# Mutating a minibinder against a DUF3987 domain-containing protein

The target was a DUF3987 domain-containing protein from Bacteroidales.

Target sequence: RIIRKVATFDFKGKEQPMELTFSREAHRKLCQWKESVNNAIYSATESEAEKAVCGKLEIYLMRFCLIIRVMKDICTGESAAMIDTGSAEAAIELVEYFREMENRVIRVSLSGNLDKRQSELLDALPYDFRTSDAIDIGRAVGMSESTVKRFLKNTAIFRKEEHGRYTKMSCDP

Starting binder: GRKEEIIELILQRQEALLRAISKLHRSFKKEAREYGRSEEKIELLDDIHRLVKDLIREDSEEELEAI

Predicted starting complex, target first:
């Protein structure tokens, strides 16, 4: 039995802390989900937008857990002792709509935010290339070595195959 | 182009969430009636559903205004 305290806001924006109690299995599922989100975002880039998405998803998850608890209490007439596995799974399912769509929004935003030099570098790069190749081409379009290396960390555009080697991701709609 | 694509994704997310919350709300109302809950408790579930939908719409509206 796991107890977590969650800060929430009422519909007027005032913070109101609430205590949520989770069964051991429900807590494990939430932790597993959190790890999967962190791993996916961390492997992509270290951008501030992606870190903000991770925090946003955790807030939504706790809010949906709270909403589900309140609705169950109303349904049964009992004060729920803890969030069970089924409720945790329902909350995760709701948050996954955010996760999938947020990833799409980030991918579209990153693709559309390329400046002229980044676009020129991307167009000049072969499908499969080494970091050194990218640095050489980037220099020809006016990008510093450090700027090129930062650009290569963009996992919406590049996949790191091994140390120093990348491939270009397909064009996504 | 890009701006319109982001707008469409945000609206698709909003619609999916509203549908999922409404499905959950219908399930809870059915269960509450099977438990014999009073009309007051059914109305409370309706109120919560409305407030959650408003929150989802407000979140999407804020995101759209930032574009």
């Amino acid at each position: 039995r796991i107890i977590r305290k969650v800060a929430t806001f009422d519909f007027k924006g005032k913070e109101q802390p609430m205590e949520l109690t989770f069964s051991r299995e429900a807590h494990r599922k939430l932790c597993q989900w959190k790890e999967s989100v962190n791993n996916a975002i961390y492997s992509a880039t270290e951008s501030e937008a992606e870190k903000a998405v991770c925090g946003k998803l955790e807030i939504y998850l706790m809010r949906f857990c709270l909403i589900i608890r309140v609705m169950k209490d109303i349904c049964t007439g009992e004060s729920a002792a803890m969030i069970d596995t089924g409720s945790a799974e329902a909350a995760i399912e709701l948050v996954e709509y955010f996760r999938e769509m947020e990833n799409r929004v980030i991918r579209v935003s990153l693709s559309g935010n390329l400046d002229k030099r980044q676009s020129e570098l991307l167009d000049a790069l072969p499908y499969d290339f080494r970091t050194s190749d990218a640095i050489d081409i980037g220099r020809a379009v006016g990008m510093s070595e450090s700027t090129v290396k930062r650009f290569l960390k963009n996992t919406a555009i590049f996949r790191k195959e091994e140390h120093g080697r990348y491939t270009k991701m397909s064009c996504d709609p | 182009g890009r701006k319109e694509e982001i707008i469409e994704l945000i609206l698709q997310r909003q619609e999916a969430l509203l549908r999922a919350i409404s499905k959950l709300h219908r399930s809870f109302k059915k269960e509450a009636r099977e438990y014999g809950r009073s009309e007051e408790k059914i109305e409370l579930l309706d109120d919560i559903h409305r407030l959650v939908k408003d929150l989802i719409r407000e979140d999407s509206e804020e995101e759209l205004e930032a574009i």

Every structure and binding effect described here was predicted by computation, not measured.

## Mutant 1

With p.Leu9Val + p.Gln12Glu + p.Lys41Ala, predicted affinity was higher than for the starting binder. In the binder's first helix, Val9 kept leucine's contacts with target Met101, Arg104 and Val105. Glu12 formed a salt bridge with target Arg104, which glutamine had only brushed. In the second helix, Ala41 gave up most of lysine's contact with target Ile74. The new charge pair was a plausible source of the gain, although it was not tested alone. All three mutations were carried forward.

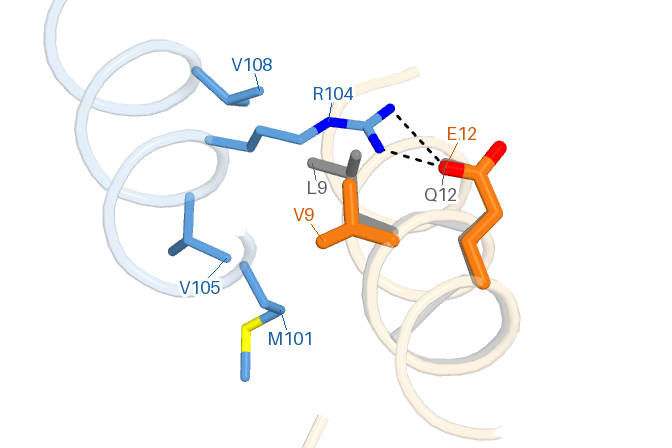
Close-up of p.Leu9Val + p.Gln12Glu, with old side chains in gray, new ones in orange, and target Met101, Arg104, Val105 and Val108 in blue. Throughout, dashed lines are the polar contacts of just the one model drawn; a bond that most other predictions lack is treated as absent in the text.

## Mutant 2

The combination p.Ala32Phe + p.Ala41Ile + p.Leu45Met was predicted to impair binding severely. In the best design so far, binder Ala32 rested against target Cys75, and binder Leu45 against target Met71 and Ile74. The mutant could not be placed reliably on the target, so its contacts were unknown. Larger side chains may have crowded this patch.

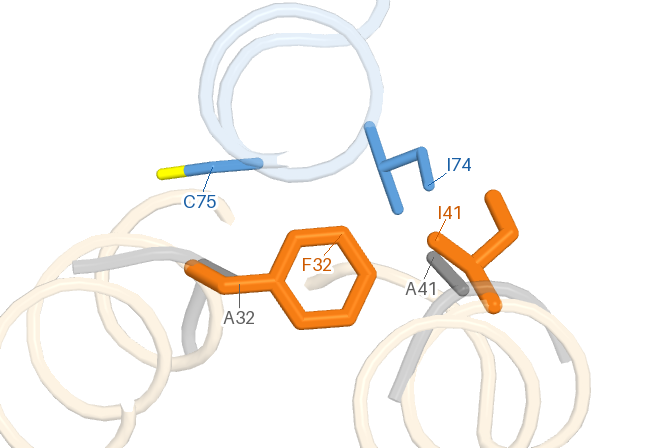
The mutations p.Ala32Phe + p.Ala41Ile, laid onto the earlier design's pose beside target Ile74 and Cys75.

## Mutant 3

For p.Val9Asp + p.Ala20Lys + p.Ile21Leu, predicted binding was weaker. Binder Asp9 and Lys20 made salt bridges with target Arg104 and Glu93, respectively, while binder Leu21 had no lasting contact. However, position 9 lost its packing against target Met101 and Val105, the binder shifted, and its Glu12 no longer paired with Arg104. The new charge pairs apparently did not repay the cost of putting a carboxylate on a largely nonpolar surface.

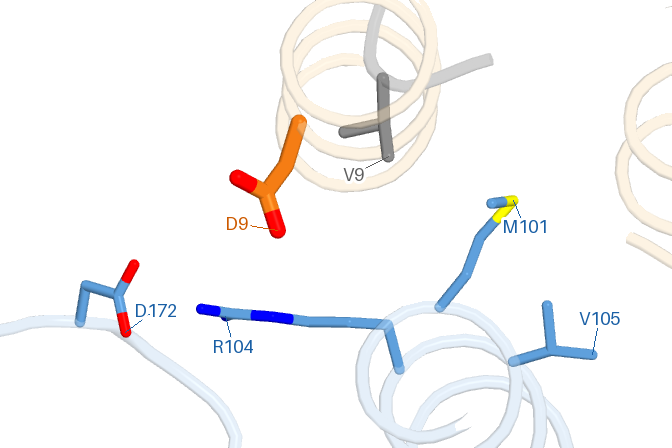
The site of p.Val9Asp, with target Met101, Arg104 and Val105.

## Mutant 4

Introducing p.Val9Ala + p.Phe28Met + p.Ile48Val made predicted affinity much lower. Binder Ala9 still reached target Val105, but no longer Met101 or Arg104. Binder Met28 kept the ring's contacts with target Met71, Lys72 and Cys75, and binder Val48 touched target Phe11 as well as Met71. Of the mutated sites, position 9 showed the clearest loss of packing, although this mutant alone could not establish the cause.

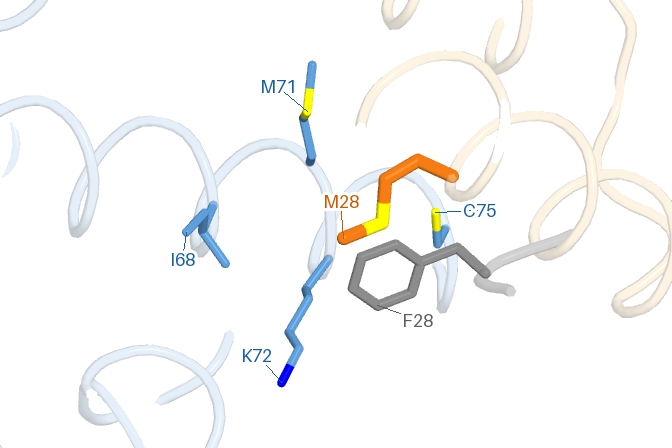
A view of p.Phe28Met among target Ile68, Met71, Lys72 and Cys75.

## Mutant 5

The set p.Ala32Met + p.Ala41Val + p.Leu45Met gave far weaker predicted binding. No dependable complex emerged to show what became of the contacts around target Met71, Ile74 and Cys75. The same binder positions had changed in mutant 2, which suggested that this region needed a particular shape as well as hydrophobicity.

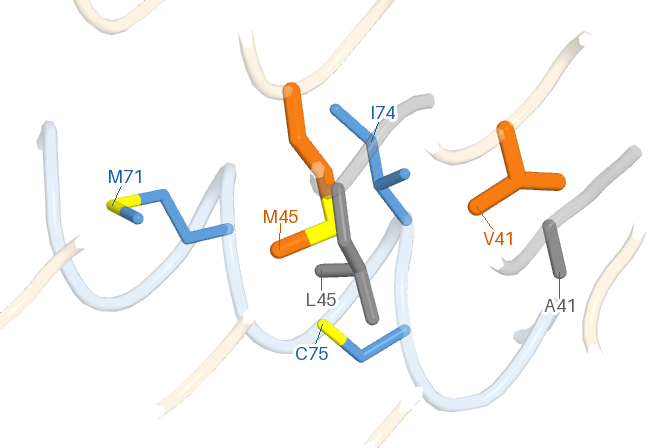
The mutations p.Leu45Met + p.Ala41Val near target Met71, Ile74 and Cys75.

## Mutant 6

Together, p.Glu31Leu + p.Leu45Trp were predicted to impair binding greatly. Binder Glu31 had lain against target Cys75, and binder Leu45 against target Met71 and Ile74. The mutant's position was uncertain, but tryptophan's broad, rigid ring may not have fitted the space that leucine filled.

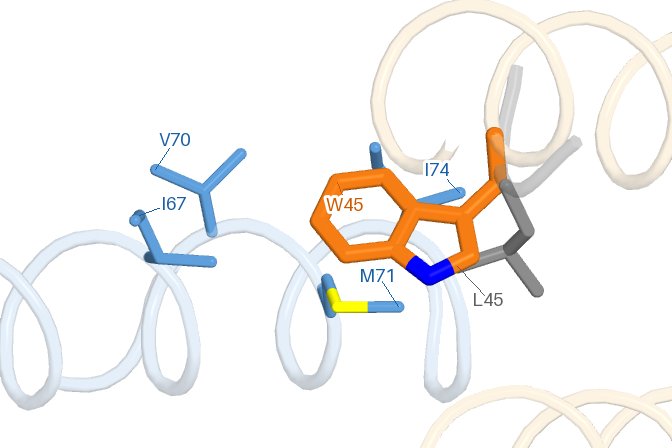
The mutation p.Leu45Trp, superimposed on the earlier design's pose with target Ile67, Val70, Met71 and Ile74.

## Mutant 7

After p.Glu5Trp + p.Leu17Tyr + p.Ile48Gly, predicted affinity was lower. In a shifted pose, binder Trp5 packed against target Val108, which glutamate had only grazed. Binder Tyr17 kept target Phe98 but traded contact with Tyr97 for a hydrogen bond to Glu102. Binder Gly48 nearly lost target Met71. Removing that side chain, and putting a flexible residue within a helix, may have outweighed the new contacts.

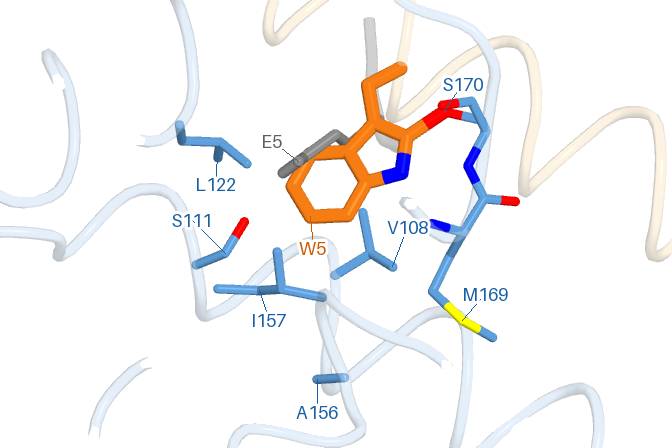
The mutation p.Glu5Trp near target Val108 and Ser111, with the old binder laid onto the new pose.

## Mutant 8

The mutations p.Glu5Arg + p.Glu12Asp + p.Phe28Tyr led to weaker predicted binding. Binder position 5 still only skimmed target Val108, and Tyr28 retained phenylalanine's partners. Binder Asp12, however, lost the salt bridge to target Arg104. Aspartate has glutamate's charge but is one methylene shorter, so reach probably mattered here.

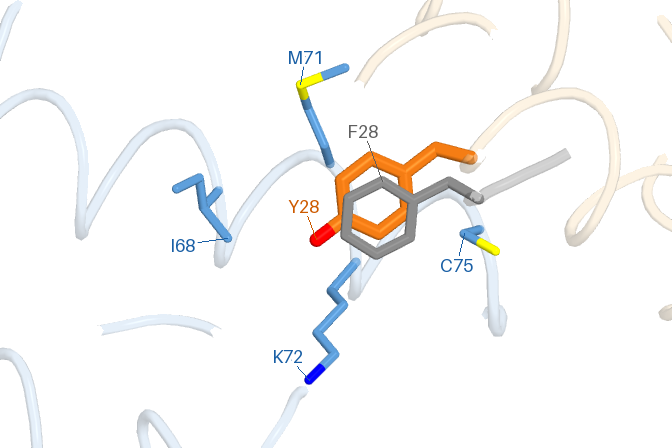
Close-up of p.Phe28Tyr with target Ile68, Met71, Lys72 and Cys75.

## Mutant 9

With p.Ala20Ser + p.Leu45Phe, predicted affinity was far lower. Binder Ala20 had touched target Tyr97, and binder Leu45 target Met71 and Ile74, but the mutant had no trustworthy placement for comparison. Either the added hydroxyl or the aromatic bulk could have interfered. The earlier mutants involving position 45 made the latter more likely.

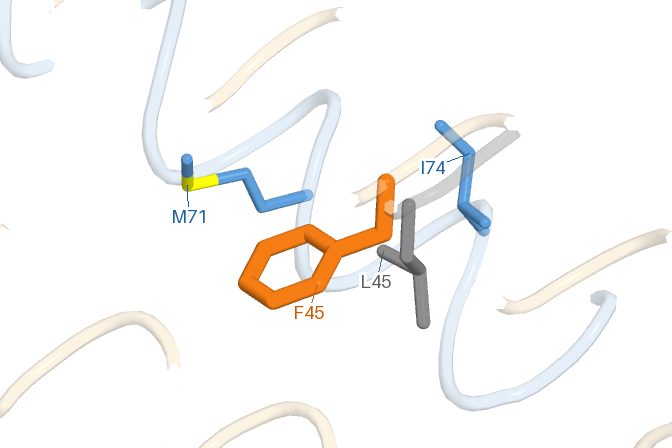
The site of p.Leu45Phe beside target Met71 and Ile74.

## Mutant 10

The pair p.Ala16Gly + p.Tyr35Asn was predicted to improve binding. Near the end of the binder's first helix, Tyr35 had leaned on target Thr76, whereas Asn35 hydrogen-bonded to the backbone of target Cys75. A short amide suits an accessible backbone group, which may have helped.

Gly16 kept little of alanine's contact with target Tyr97. Binder Ala20 also lost that partner, while binder Glu12 gained a backbone hydrogen bond with it. The effects of the two mutations could not be separated, and both entered the best design so far.

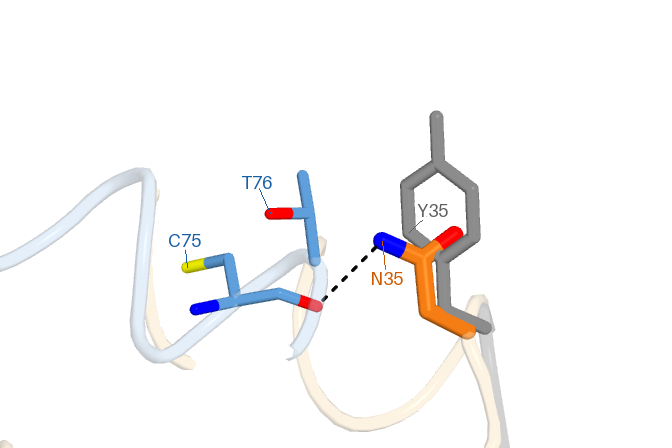
A view of p.Tyr35Asn with target Cys75 and Thr76.

## Mutant 11

Adding p.Leu24Phe + p.Leu45Phe + p.Asp59Ser made predicted binding much weaker. The binder's two leucines had covered target Ile68, Met71 and Ile74, and its Asp59 had hydrogen-bonded to target Tyr60. With no reliable model of the new complex, crowding by the rings and loss of the polar contact both remained possible explanations.

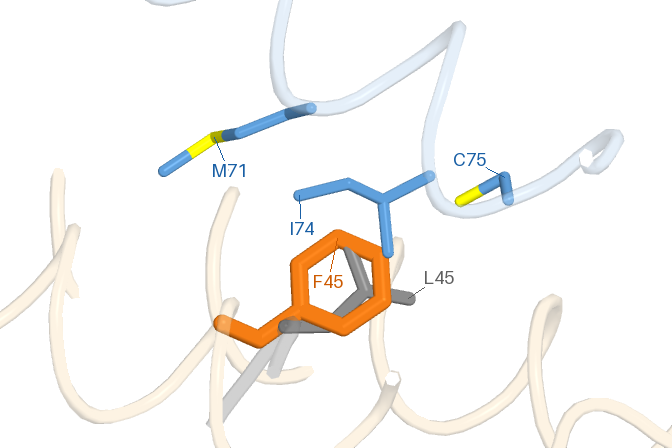
The mutation p.Leu45Phe alongside target Met71, Ile74 and Cys75.

## Mutant 12

For p.Ala41Glu + p.Leu55Ile + p.Glu63Asn, all in the second helix, predicted affinity was lower. Positions 41 and 55 had little or no target contact before or after. Binder Asn63 replaced a like-charge encounter with target Glu102 by a hydrogen bond, but binder Arg13 lost its salt bridge to that same glutamate. Binder Glu12 also lost contact with target Tyr97 and Met101. These losses may have cost more than the relief of local repulsion gained.

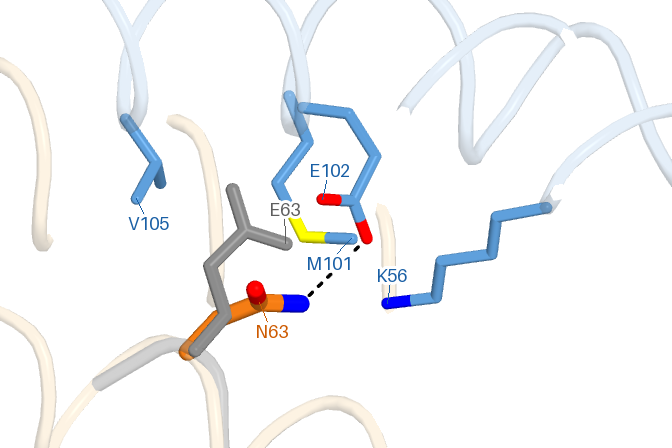
The mutation p.Glu63Asn near target Lys56, Met101, Glu102 and Val105, with the old binder laid onto the new pose.

## Mutant 13

Combining p.Ile21Lys + p.Arg37Trp was predicted to impair binding sharply. In the binder's loop, Arg37 had hydrogen-bonded to the backbone of target Ile74 and lain against Cys75 and Gly77. Binder Ile21 had lightly touched target Phe64 and Leu94. The mutant's pose was unresolved. Tryptophan may have disrupted the loop contacts, or lysine may have brought charge into nonpolar surroundings.

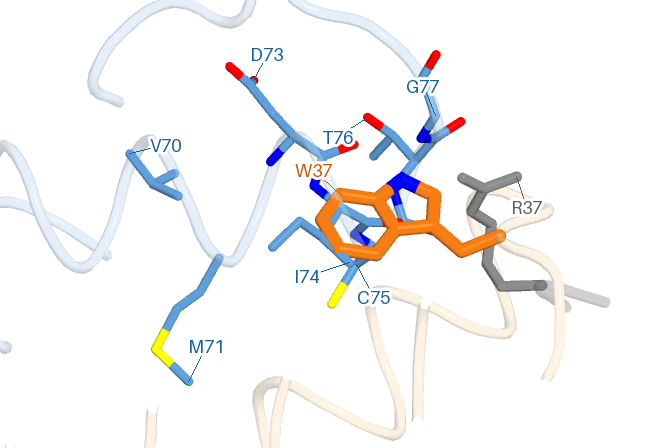
The mutation p.Arg37Trp, overlaid on the earlier design's pose by target Ile74, Cys75, Thr76 and Gly77.

## Mutant 14

With p.Glu5Ile + p.Ala32Val + p.Leu45Phe, predicted binding was far weaker. Binder Glu5 had contacted target Val108, while binder Ala32 and Leu45 had met the patch formed by target Met71, Ile74 and Cys75. New contacts could not be assigned with confidence, but the result again suggested little room for reshaping around position 45.

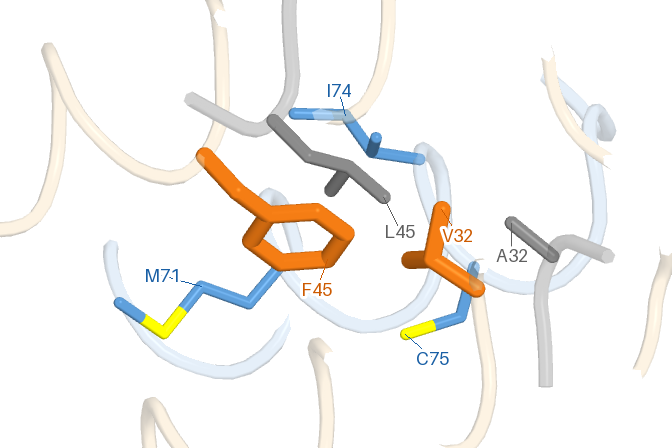
Close-up of p.Leu45Phe + p.Ala32Val with target Met71, Ile74 and Cys75.

## Mutant 15

The pair p.Leu24Tyr + p.Phe28Leu gave lower predicted affinity. Binder Tyr24 kept target Ile68 and also reached Ala90. Binder Leu28 held target Met71 and Cys75 but lost Lys72, perhaps because leucine reaches less far than phenylalanine. More distant contacts also disappeared, including binder Ile6 with target Ser109, so the cause may not have been purely local.

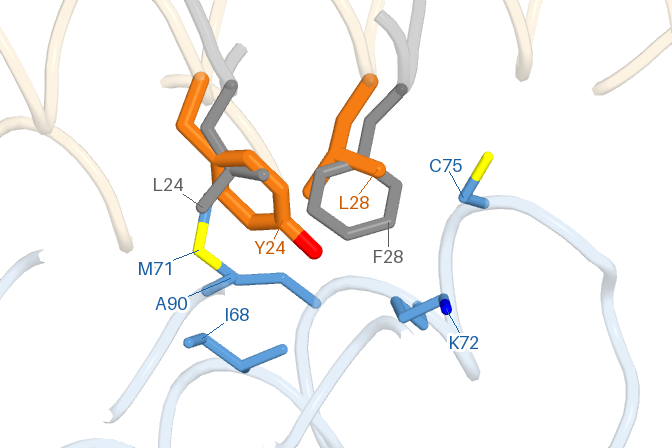
The mutations p.Phe28Leu + p.Leu24Tyr among target Ile68, Met71, Lys72, Cys75 and Ala90.

## Mutant 16

After p.Arg2Asn + p.Leu44Lys + p.Glu63Asp, predicted binding was stronger. Binder Asn2 lost arginine's contact with target Gly112 and only brushed Val108, and binder Lys44 retained little of leucine's contact with target Ile74. Neither change explained the gain. Binder Asp63 stayed close to the like-charged target Glu102 but formed a salt bridge with Lys56, while binder Asp59 added packing against target Tyr60. A better fit at this end of the second helix was one possible reason. All three mutations were kept.

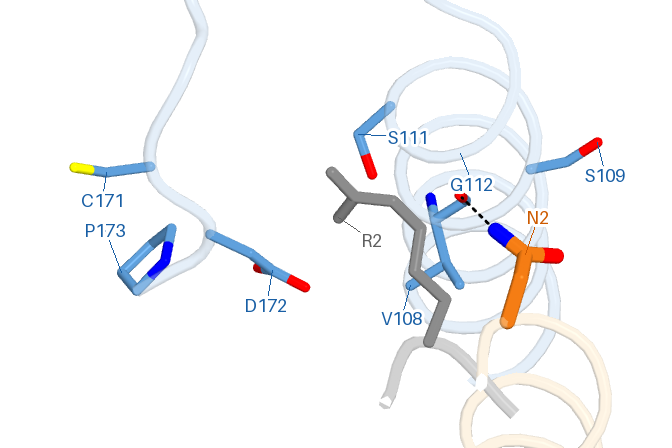
The site of p.Arg2Asn, with target Val108, Ser109, Ser111 and Gly112.

## Mutant 17

The set p.Phe28Met + p.Ile48Val + p.Glu58Arg left predicted affinity about the same and was not carried forward. Binder Met28 preserved the contacts with target Met71, Lys72 and Cys75, and binder Val48 still met Met71. Position 58 had no steady partner in either form. The first two mutations had also appeared in mutant 4, which pointed to p.Val9Ala as the likely liability there, although the backgrounds differed.

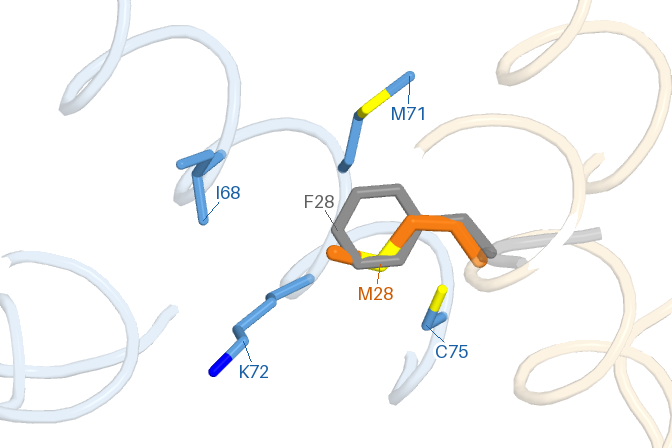
Close-up of p.Phe28Met beside target Ile68, Met71, Lys72 and Cys75.

## The final design

Mutant 16 was the best design overall, with much higher predicted affinity than the starting binder. It carried p.Arg2Asn + p.Leu9Val + p.Gln12Glu + p.Ala16Gly + p.Tyr35Asn + p.Lys41Ala + p.Leu44Lys + p.Glu63Asp.

Final binder: GNKEEIIEVILERQEGLLRAISKLHRSFKKEARENGRSEEAIEKLDDIHRLVKDLIREDSEEDLEAI

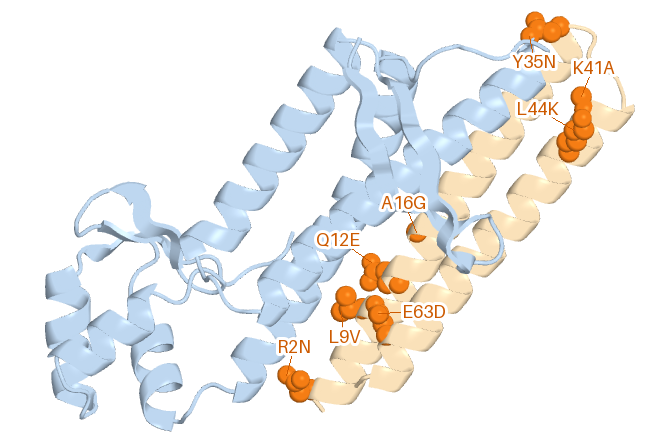
The whole final complex, with the target in pale blue, the binder in pale orange, and side chains that differ from the start as orange spheres.

## What this target wants from a binder

The predictions favored closely fitted nonpolar side chains on two target patches. Around target Met71, Ile74 and Cys75, the binder used leucine at 45, a small alanine at 32, phenylalanine at 28 and isoleucine at 48. Methionine at 28 and valine at 48 appeared tolerable. Along the target helix from Tyr97 to Ser109, the binder used Ile6, Val9 and Leu17, and a branched hydrophobic residue seemed to suit position 9.

Polar contacts bordered this packing. The favored design paired binder Glu12 with target Arg104, binder Arg13 with target Glu102, and binder Asp59 and Asp63 with target Lys56. Binder Asn35 and Arg37 hydrogen-bonded to the target backbone at Cys75 and Ile74, respectively.

The predictions argued most consistently against replacing binder Leu45: every mutant with methionine, phenylalanine or tryptophan there had far weaker predicted binding. They also disfavored mutants that enlarged Ala32, shortened Glu12, replaced Arg37 with tryptophan, or placed alanine or aspartate at 9 or glycine at 48. Because the mutations always came in groups, each of these preferences remained an inference.